# Designing a minibinder for an archaeal probable thymidylate kinase

The target was a probable thymidylate kinase from a Micrarchaeota archaeon.

Target sequence: MGKIIVFEGLSAAGKATQSKLLLDFLEKKTKTKTMAFPTYQATEFGVLVARYLKGEFGAKEDLPEFASLLYSLDRYQFKKEIENYLKEDYYLVFDRYTTSNLAYQSAFFEGEKKQELIEWMKIVDSRMPKPDAVVFLDVPRSFTEQLILQRNQKNSLTKKDIHETDRDYEEKVRETYLQEAKKQGWIIIDCVQDNEMKSREEIHANVLSALRNKNVLP

Starting binder: SRRIRRLVERYRSGEIDYDELMEEALDLLFDALFEALERMFGDPEAERRFRRIRRQFRRAFRRKDLDGMKRALEELFDLFDELMERRRRRRR

Predicted complex (target, then binder):
Amino acid sequence: MGKIIVFEGLSAAGKATQSKLLLDFLEKKTKTKTMAFPTYQATEFGVLVARYLKGEFGAKEDLPEFASLLYSLDRYQFKKEIENYLKEDYYLVFDRYTTSNLAYQSAFFEGEKKQELIEWMKIVDSRMPKPDAVVFLDVPRSFTEQLILQRNQKNSLTKKDIHETDRDYEEKVRETYLQEAKKQGWIIIDCVQDNEMKSREEIHANVLSALRNKNVLP
Amino acid sequence: SRRIRRLVERYRSGEIDYDELMEEALDLLFDALFEALERMFGDPEAERRFRRIRRQFRRAFRRKDLDGMKRALEELFDLFDELMERRRRRRR
């Protein structure tokens, strides 16, 4: 049976880079595929997600159950494909997964409402295969903000993620990621040392070490 | 869409409460799903089944019945799995 390894983190935390590095490592040893969520313009549900992120439906803190289900449907259309790869002993490297719902859609809430939303998200994603490892790339908002501004400057046609423009929201998302990582036993990779971003190679080495410690690598 | 934005505006103004907002917003999401199902498959039996699932979900939501909502979503996912598998077989 194959494995699912998920990278999670704020926008511009390096998920795509680390997913590619892990993919390159795994491809030397086993069958591997990568996927990124949401699918944006690739599918009908991804288009709806893009519209939600542009603010076409209003403020995202007003629609947590709606957004949770919408993102879940975007993933669900690939459920059978994912299951087939797992049956064929593939390693799957995901850039975000069901685990993003838990952090993003409950971030504005505290106490009982936050717990209710987390339970809702577990229900809407309940049919999806569970990840074998979740790697949270922990980058404080101040560092991701600089990277987001550089990326948007370079690519004027890049989709604007409404989450990237709200500092308070991104901080709450990071806090929720850390809470869920502690509760669920996710791998936390500290991407900053001495007020500087670690190199992508050092982060990749830390990812490999953590995955080896969990006996997930082939 | 403009309809969901208007619902949010009504909620923020105090005209409707949170439960009303979310019931209507989720139902509009079901409208979008139905339109996608019609476009992709055009199957009258699947459409009838979808409408039953939508009613089941809405009733469960109104009653705060999490297990009922889960069952309705499982039936929805079963429906889509069946339809998507038929489509993939035709294309292979």

All structures and binding changes described here were predicted by a computational model, and none was observed in an experiment.

## 1. Y18N and D81V

Both mutations replaced hydrogen-bonding residues. Binder Y18, in helix 2, lay against target P64, E65 and K113 and bonded to E65 and K113. Binder D81, in helix 4, packed and hydrogen-bonded against target Y76 and formed a salt bridge with target K79.

The candidate was predicted to bind far worse, so the starting design remained the incumbent. No reliable complex emerged. Asparagine may have been too short to replace the ring, and valine lacks aspartate's charge.

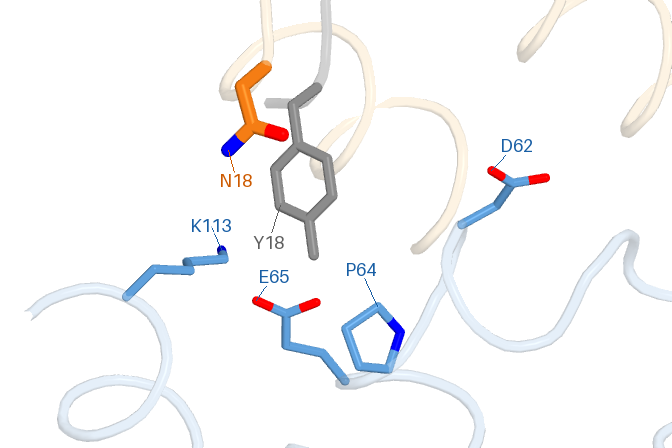
Binder Y18N near target D62, P64, E65 and K113, with the old side chain gray, the new one orange and target residues blue. Throughout, dashed lines are the polar contacts of just the one model drawn; the text counts only contacts that most of the models share.

## 2. Y11F and A36K

Binder Y11, in helix 1, rested on target D62, while binder A36, in helix 2, only grazed target E44.

The predicted effect was strongly negative. The model could not place the binder with confidence, leaving the cause unclear. A lysine near a glutamate looks attractive, but any such pairing was not enough to make this combination work.

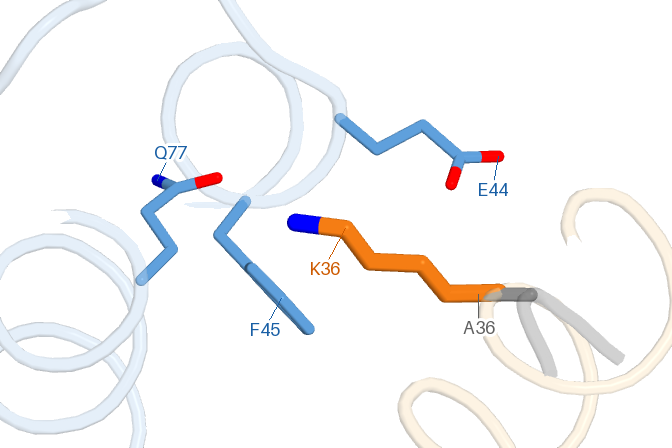
Binder A36K, overlaid on the incumbent's pose, with target E44, F45 and Q77.

## 3. I4V and V8T

Both sites were in helix 1. Binder I4 packed against target F57, L63 and F66, and binder V8 against target D62 and L63.

This candidate ranked far worse. Binder V4 touched target E56 and F57, while binder T8 only brushed target G58 and A59. New contacts formed elsewhere, but binder D81 lost its salt bridge. A smaller side chain and a more polar one together probably loosened helix 1 from the hydrophobic patch around target L63.

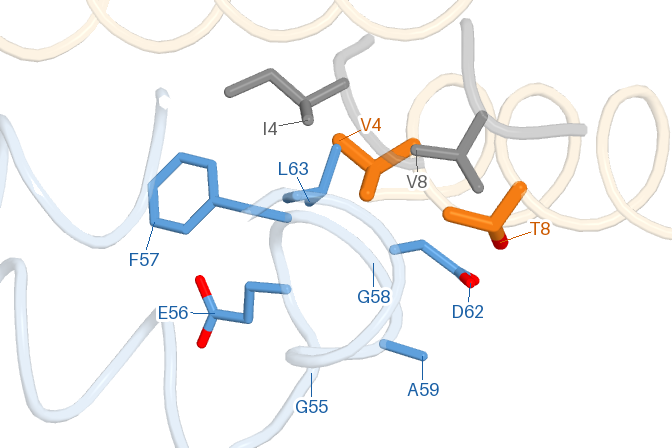
Binder I4V and V8T beside target G55 through A59, D62 and L63.

## 4. Y18F and R88Q

Y18F removed the hydroxyl from the binder ring that hydrogen-bonded to target E65 and K113. R88Q neutralized a helix 4 residue lying against target K80.

The calculation strongly disfavored the pair and gave no dependable pose. Keeping a ring was not sufficient here, which suggested that the hydroxyl mattered, although R88Q could have contributed.

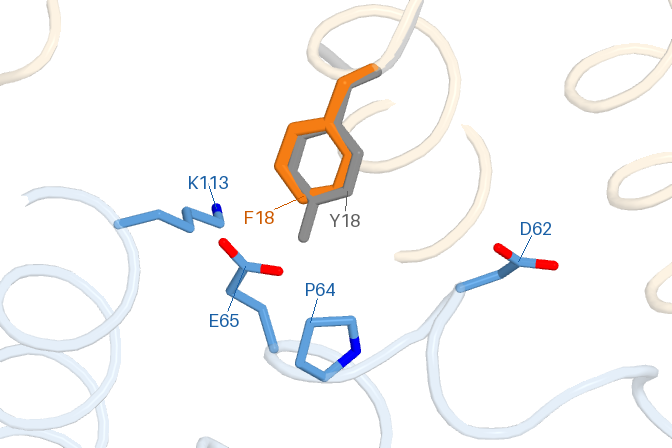
Binder Y18F, superimposed on the incumbent's pose, with target D62, P64, E65 and K113.

## 5. R12Q and R39K

Binder R12, in helix 1, formed salt bridges with target E61 and D62. Binder R39, in helix 2, formed one with target E44.

These mutations were expected to hurt badly, and the binder's placement became uncertain. Lysine preserves a positive charge and glutamine does not, so the lost attraction at binder position 12 was the likelier cause.

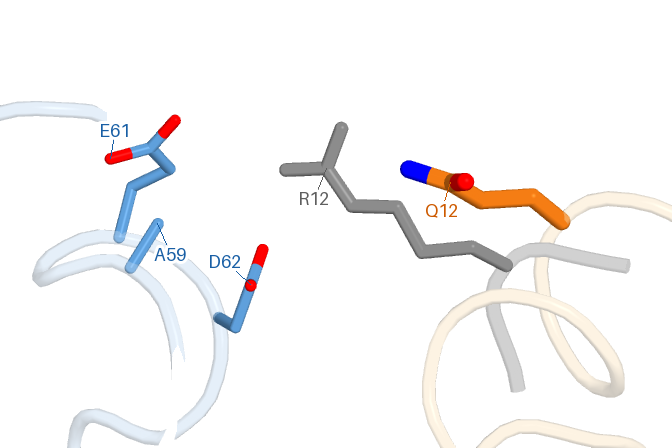
Binder R12Q near target A59, E61 and D62.

## 6. L33R and A36L

In helix 2, binder L33 sat against target F45 and L73, and binder A36 made slight contact with target E44.

Predicted binding was much worse, with no trustworthy complex to inspect. Arginine would have put a charge against hydrophobic side chains, a plausible penalty, though the larger leucine might also have crowded the interface.

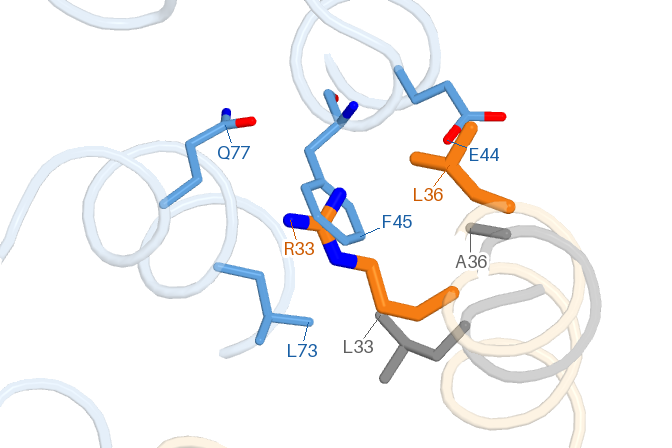
Binder L33R and A36L, overlaid on the incumbent's pose, with target E44, F45, L73 and Q77.

## 7. L26I and L29Y

These helix 2 leucines met a hydrophobic stretch of the target: binder L26 touched target F66, and binder L29 touched target F66, L69, L70 and L73.

The candidate ranked much worse. Binder I26 still met target F66. Binder Y29 kept target F66 and L70 but traded target L69 and L73 for F57 and L63, while binder I4 and V8 lost target L63. The bulky ring may have displaced helix 1 from that surface.

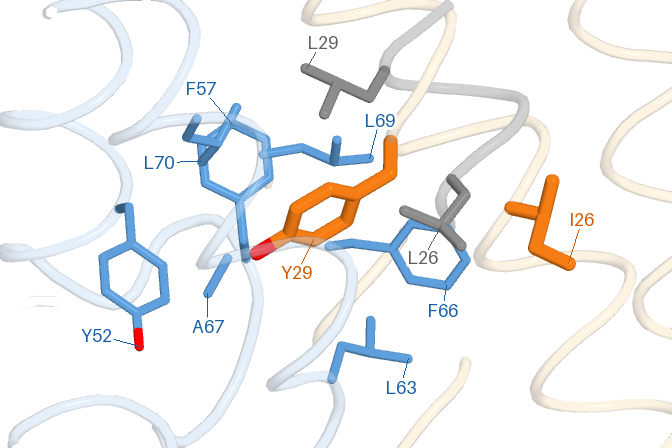
Binder L29Y and L26I among target Y52, F57, L63, F66, A67, L69 and L70.

## 8. S1N and V8L

Binder S1, at the start of the chain, skimmed target R51, E56 and F57. Binder V8 packed on target D62 and L63.

The predicted effect was large and negative, and no convincing pose was found. Since the serine made so little contact, a poor fit for leucine at binder position 8 was a reasonable but untested explanation.

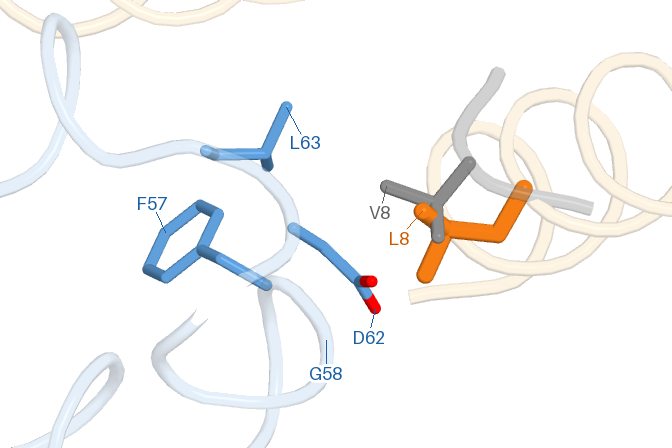
Binder V8L beside target F57, G58, D62 and L63.

## 9. I4E and L33F

Binder I4 covered target F57, L63 and F66, while binder L33 covered target F45 and L73.

The candidate was heavily disfavored by the calculation, which could not settle on a complex. Glutamate is costly to bury against nonpolar residues, and phenylalanine may not have fitted the leucine's space. Either could have been responsible.

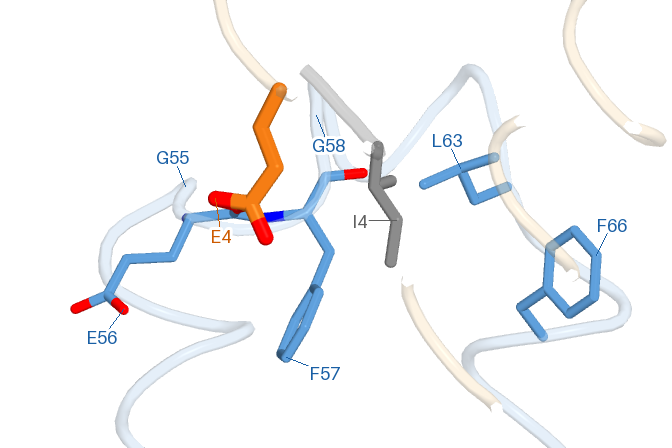
Binder I4E near target G55, E56, F57, G58, L63 and F66.

## 10. V8M, L66F, K70E and F77Y

Binder V8 touched target D62 and L63. In helix 4, binder L66 and K70 leaned on target I123, and binder F77 packed on target Y76 and R127, its backbone hydrogen-bonding to Y76.

The combination was predicted to bind far worse. Binder Y77 gained hydrogen bonds to target S72 and the backbone of target V124, and binder F66 and E70 still touched target I123. However, binder positions 4 and 8 both lost target L63, and binder R12 lost target E61. A loosened helix 1 may have outweighed the new bonds.

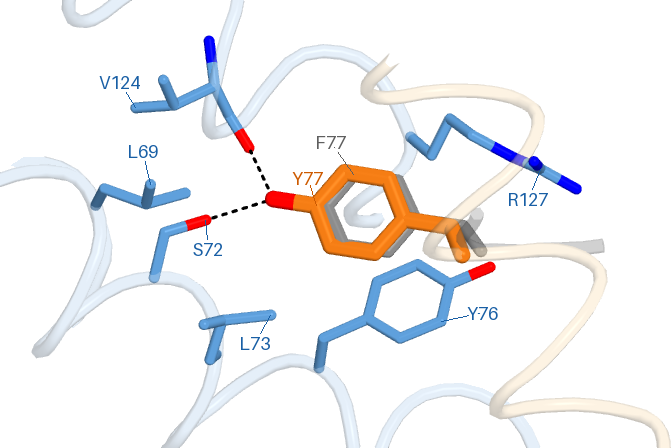
Binder F77Y with target L69, S72, L73, Y76, V124 and R127.

## 11. Y11E, L29M, L73F and F77Y

Binder Y11 rested on target D62, and binder L29 on target F66, L69, L70 and L73. In helix 4, binder L73 met target W120, and binder F77 met target Y76 and R127.

The set was expected to hurt greatly and yielded no credible pose. Glutamate beside target D62 could have been repelled, and replacing the leucines could have disturbed packing, but these effects could not be separated.

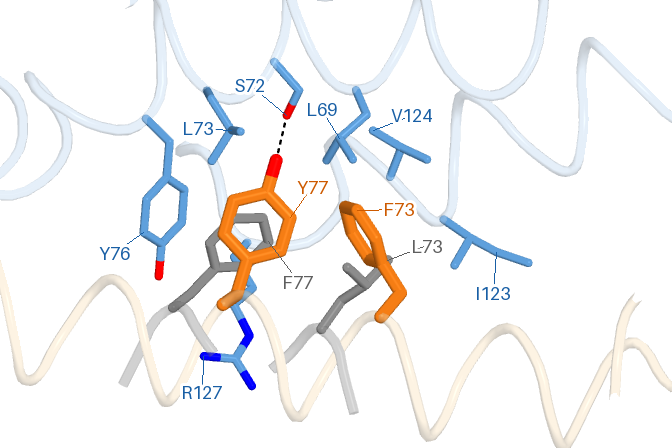
Binder F77Y and L73F near target L69, S72, L73, Y76, I123, V124 and R127.

## 12. R5F, L66G, K70A and E74K

Binder R5 lay on target F57 and hydrogen-bonded to the backbone of target G55. Binder L66 and K70 touched target I123, and the backbone of binder E74 bonded to target R127.

This candidate ranked far worse and adopted a different pose. Binder F5 now met target E116, binder G66 had no lasting contact, and binder A70 and K74 grazed target E44. Stripping the side chains from target I123 and placing a positive charge near target R127 probably undermined the original arrangement.

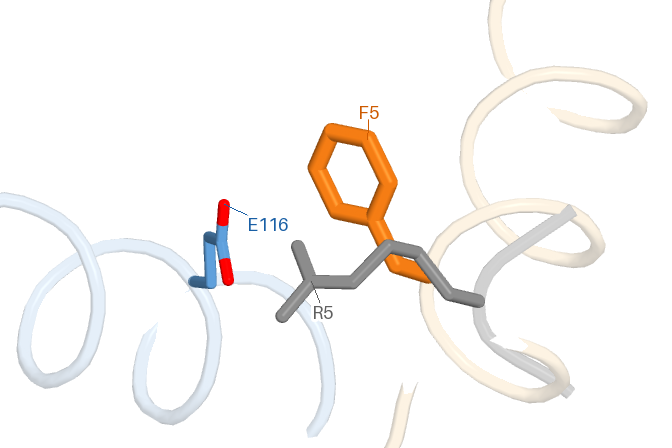
Binder R5F near target E116, with the old binder overlaid on the new pose.

## 13. R12L and Y18F

Binder R12 paired with target E61 and D62, and binder Y18 hydrogen-bonded to target E65 and K113.

The calculation disfavored these mutations by a wide margin, and the pose was unreliable. Both removed polar groups facing charged target residues. That echoed the earlier candidates at these positions, though neither mutation was tested alone.

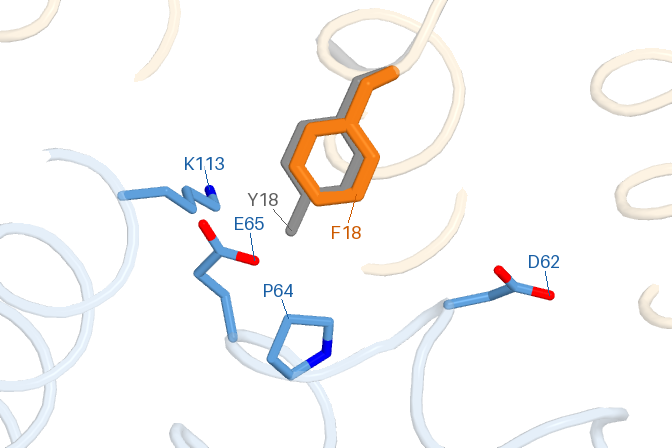
Binder Y18F, laid over the incumbent's pose, beside target D62, P64, E65 and K113.

## 14. I4V and A32E

Binder I4 packed on target F57, L63 and F66. Binder A32, in helix 2, made only glancing contact with target L48.

The candidate was predicted to bind better and became the incumbent, carrying both mutations forward. Binder E32 packed on target L48 and formed a salt bridge with target R51, while binder V4 retained target F57 and L63. Binder F80 also gained target F45 and Y76.

Glutamate plausibly suited the site by offering carbons to the leucine and charge to the arginine. I4V had also appeared in candidate 3, so its own effect remained uncertain.

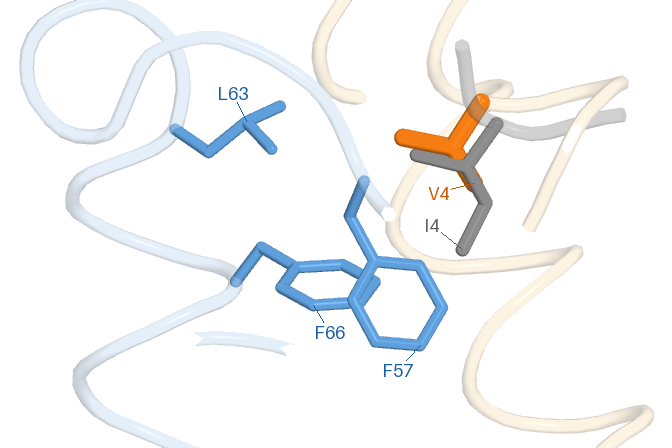
Binder I4V with target F57, L63 and F66.

## 15. L21Y, E74D, F77Y and M84Y

Binder L21, in helix 2, hardly reached target D62. In helix 4, binder E74 bonded through its backbone to target R127, binder F77 packed on target Y76 and R127, and binder M84 had no consistent partner.

The predicted effect was strongly positive, and this candidate became the incumbent with all four mutations. Binder Y21 packed on target D62 and hydrogen-bonded to its backbone. Binder D74 added a salt bridge to target R127, and binder Y84 rested on target Q77. Binder Y77 kept its packing, reached target L73 and hydrogen-bonded to target S72 and the backbone of V124.

These gains apparently outweighed some lost helix 1 contacts. No single mutation could take the credit, and F77Y had made the same bonds in the disfavored candidate 10.

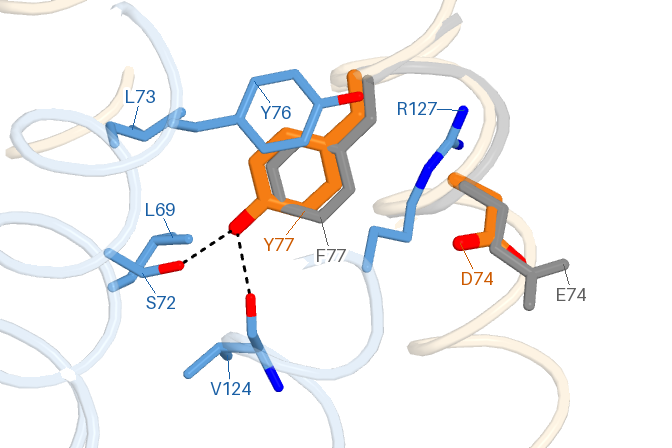
Binder F77Y and E74D among target L69, S72, L73, Y76, V124 and R127.

## 16. Y18R and L26I

In the incumbent, binder Y18 packed on target E65 and K113 and hydrogen-bonded to E65. Binder L26 lay against target E65 and F66.

The candidate ranked worse and was set aside. Binder R18 formed a salt bridge with target E65 but sat close to the like charge of target K113. Binder I26 only skimmed its partners, and binder Y21 lost its hydrogen bond. Repulsion and looser packing could both have contributed.

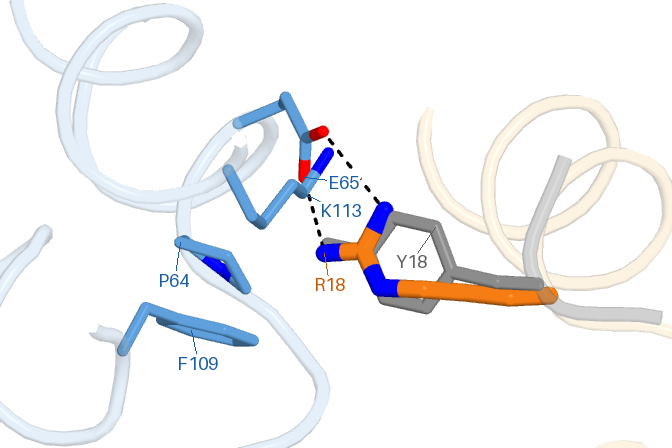
Binder Y18R near target P64, E65, F109 and K113.

## 17. R39K and R88S

Binder R39 formed a salt bridge with target E44, whereas binder R88 by now scarcely touched target K80.

Predicted binding was essentially unchanged, and the incumbent was kept. Binder K39 preserved the salt bridge and packed on target E44, while binder S88 made no stable contact. Either positive residue seemed adequate at position 39, and position 88 seemed dispensable. This strengthened the suspicion that R12Q and Y18F had driven the losses in candidates 5 and 4, respectively.

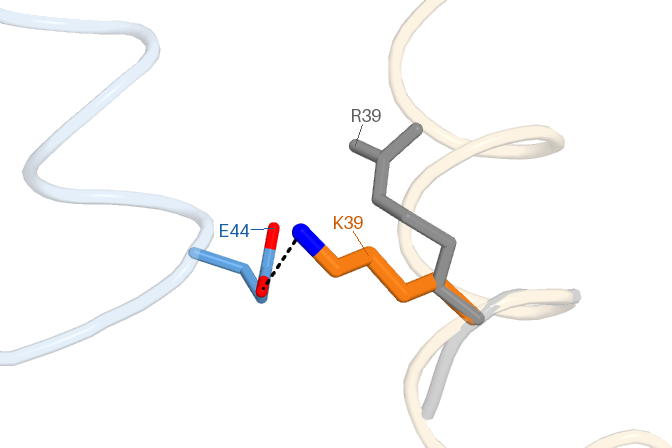
Binder R39K beside target E44.

## 18. Y21R, L66W, D78M and D81E

Binder Y21 packed and hydrogen-bonded against target D62, and binder L66 touched target I123. Binder D78 and D81 both formed salt bridges with target R127, and D81 also packed and bonded against target Y76.

The combination was predicted to bind much worse. Binder R21 kept the hydrogen bond but not the packing, and binder W66 still touched target I123. Binder M78 made no steady contact, and binder E81 only brushed target K80. Losing these salt bridges was a likely cause, and even retaining the charge at position 81 did not preserve its contacts.

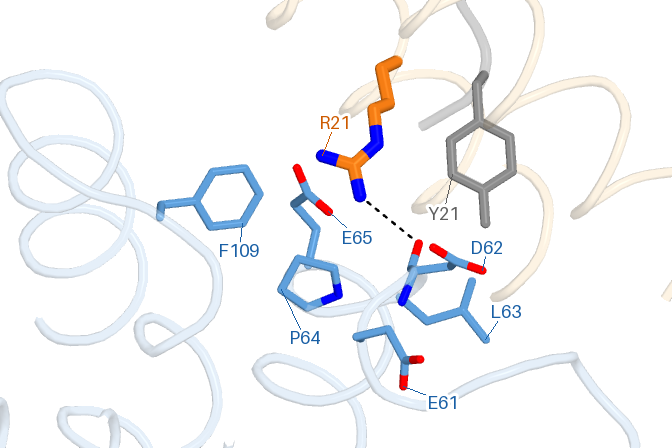
Binder Y21R with target E61, D62, L63, P64, E65 and F109.

## The resulting design

Candidate 15 was the best overall, carrying I4V, L21Y, A32E, E74D, F77Y and M84Y. It ranked far better than the starting design, and its interface was predicted with confidence.

Final binder: SRRVRRLVERYRSGEIDYDEYMEEALDLLFDELFEALERMFGDPEAERRFRRIRRQFRRAFRRKDLDGMKRALDELYDLFDELYERRRRRRR

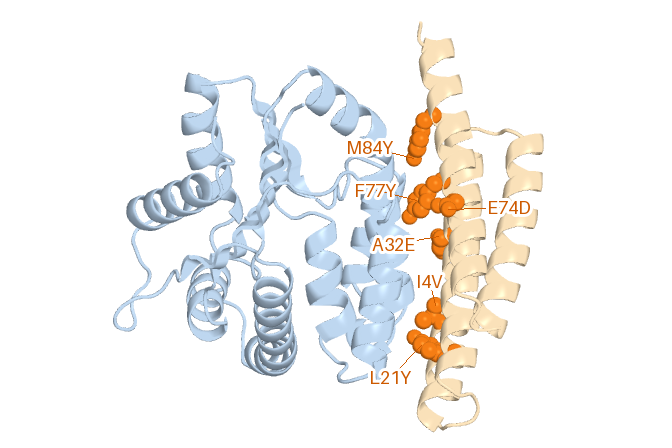
The final complex, with the target pale blue, the binder pale orange and side chains that differ from the start as orange spheres.

## What this target wanted from a binder

Because mutations always came in groups, preferences at individual positions remained inferences.

The predictions favored a hydrophobic center. Binder M22, L26, L29 and L33 covered target F45, L63, F66, L69, L70 and L73, with binder V4 on target F57. Binder F57, L66, K70 and L73 covered target W120 and I123.

Around that center, the favored designs matched charges: binder R12 with target D62, E32 with target R51, arginine or lysine at 39 with target E44, and aspartates at 74, 78 and 81 with target R127. Tyrosines at binder positions 18, 21 and 77 combined packing with hydrogen bonds, to target E65, D62, and S72 and V124 respectively. Binder Y84 added packing on target Q77.

The predictions disfavored candidates that put charges at binder positions 4 or 33, enlarged L29 to tyrosine, or replaced V8, L26 or L66. They also argued against losing the charge of binder R12, the tyrosine at 18, or the aspartates at 78 and 81.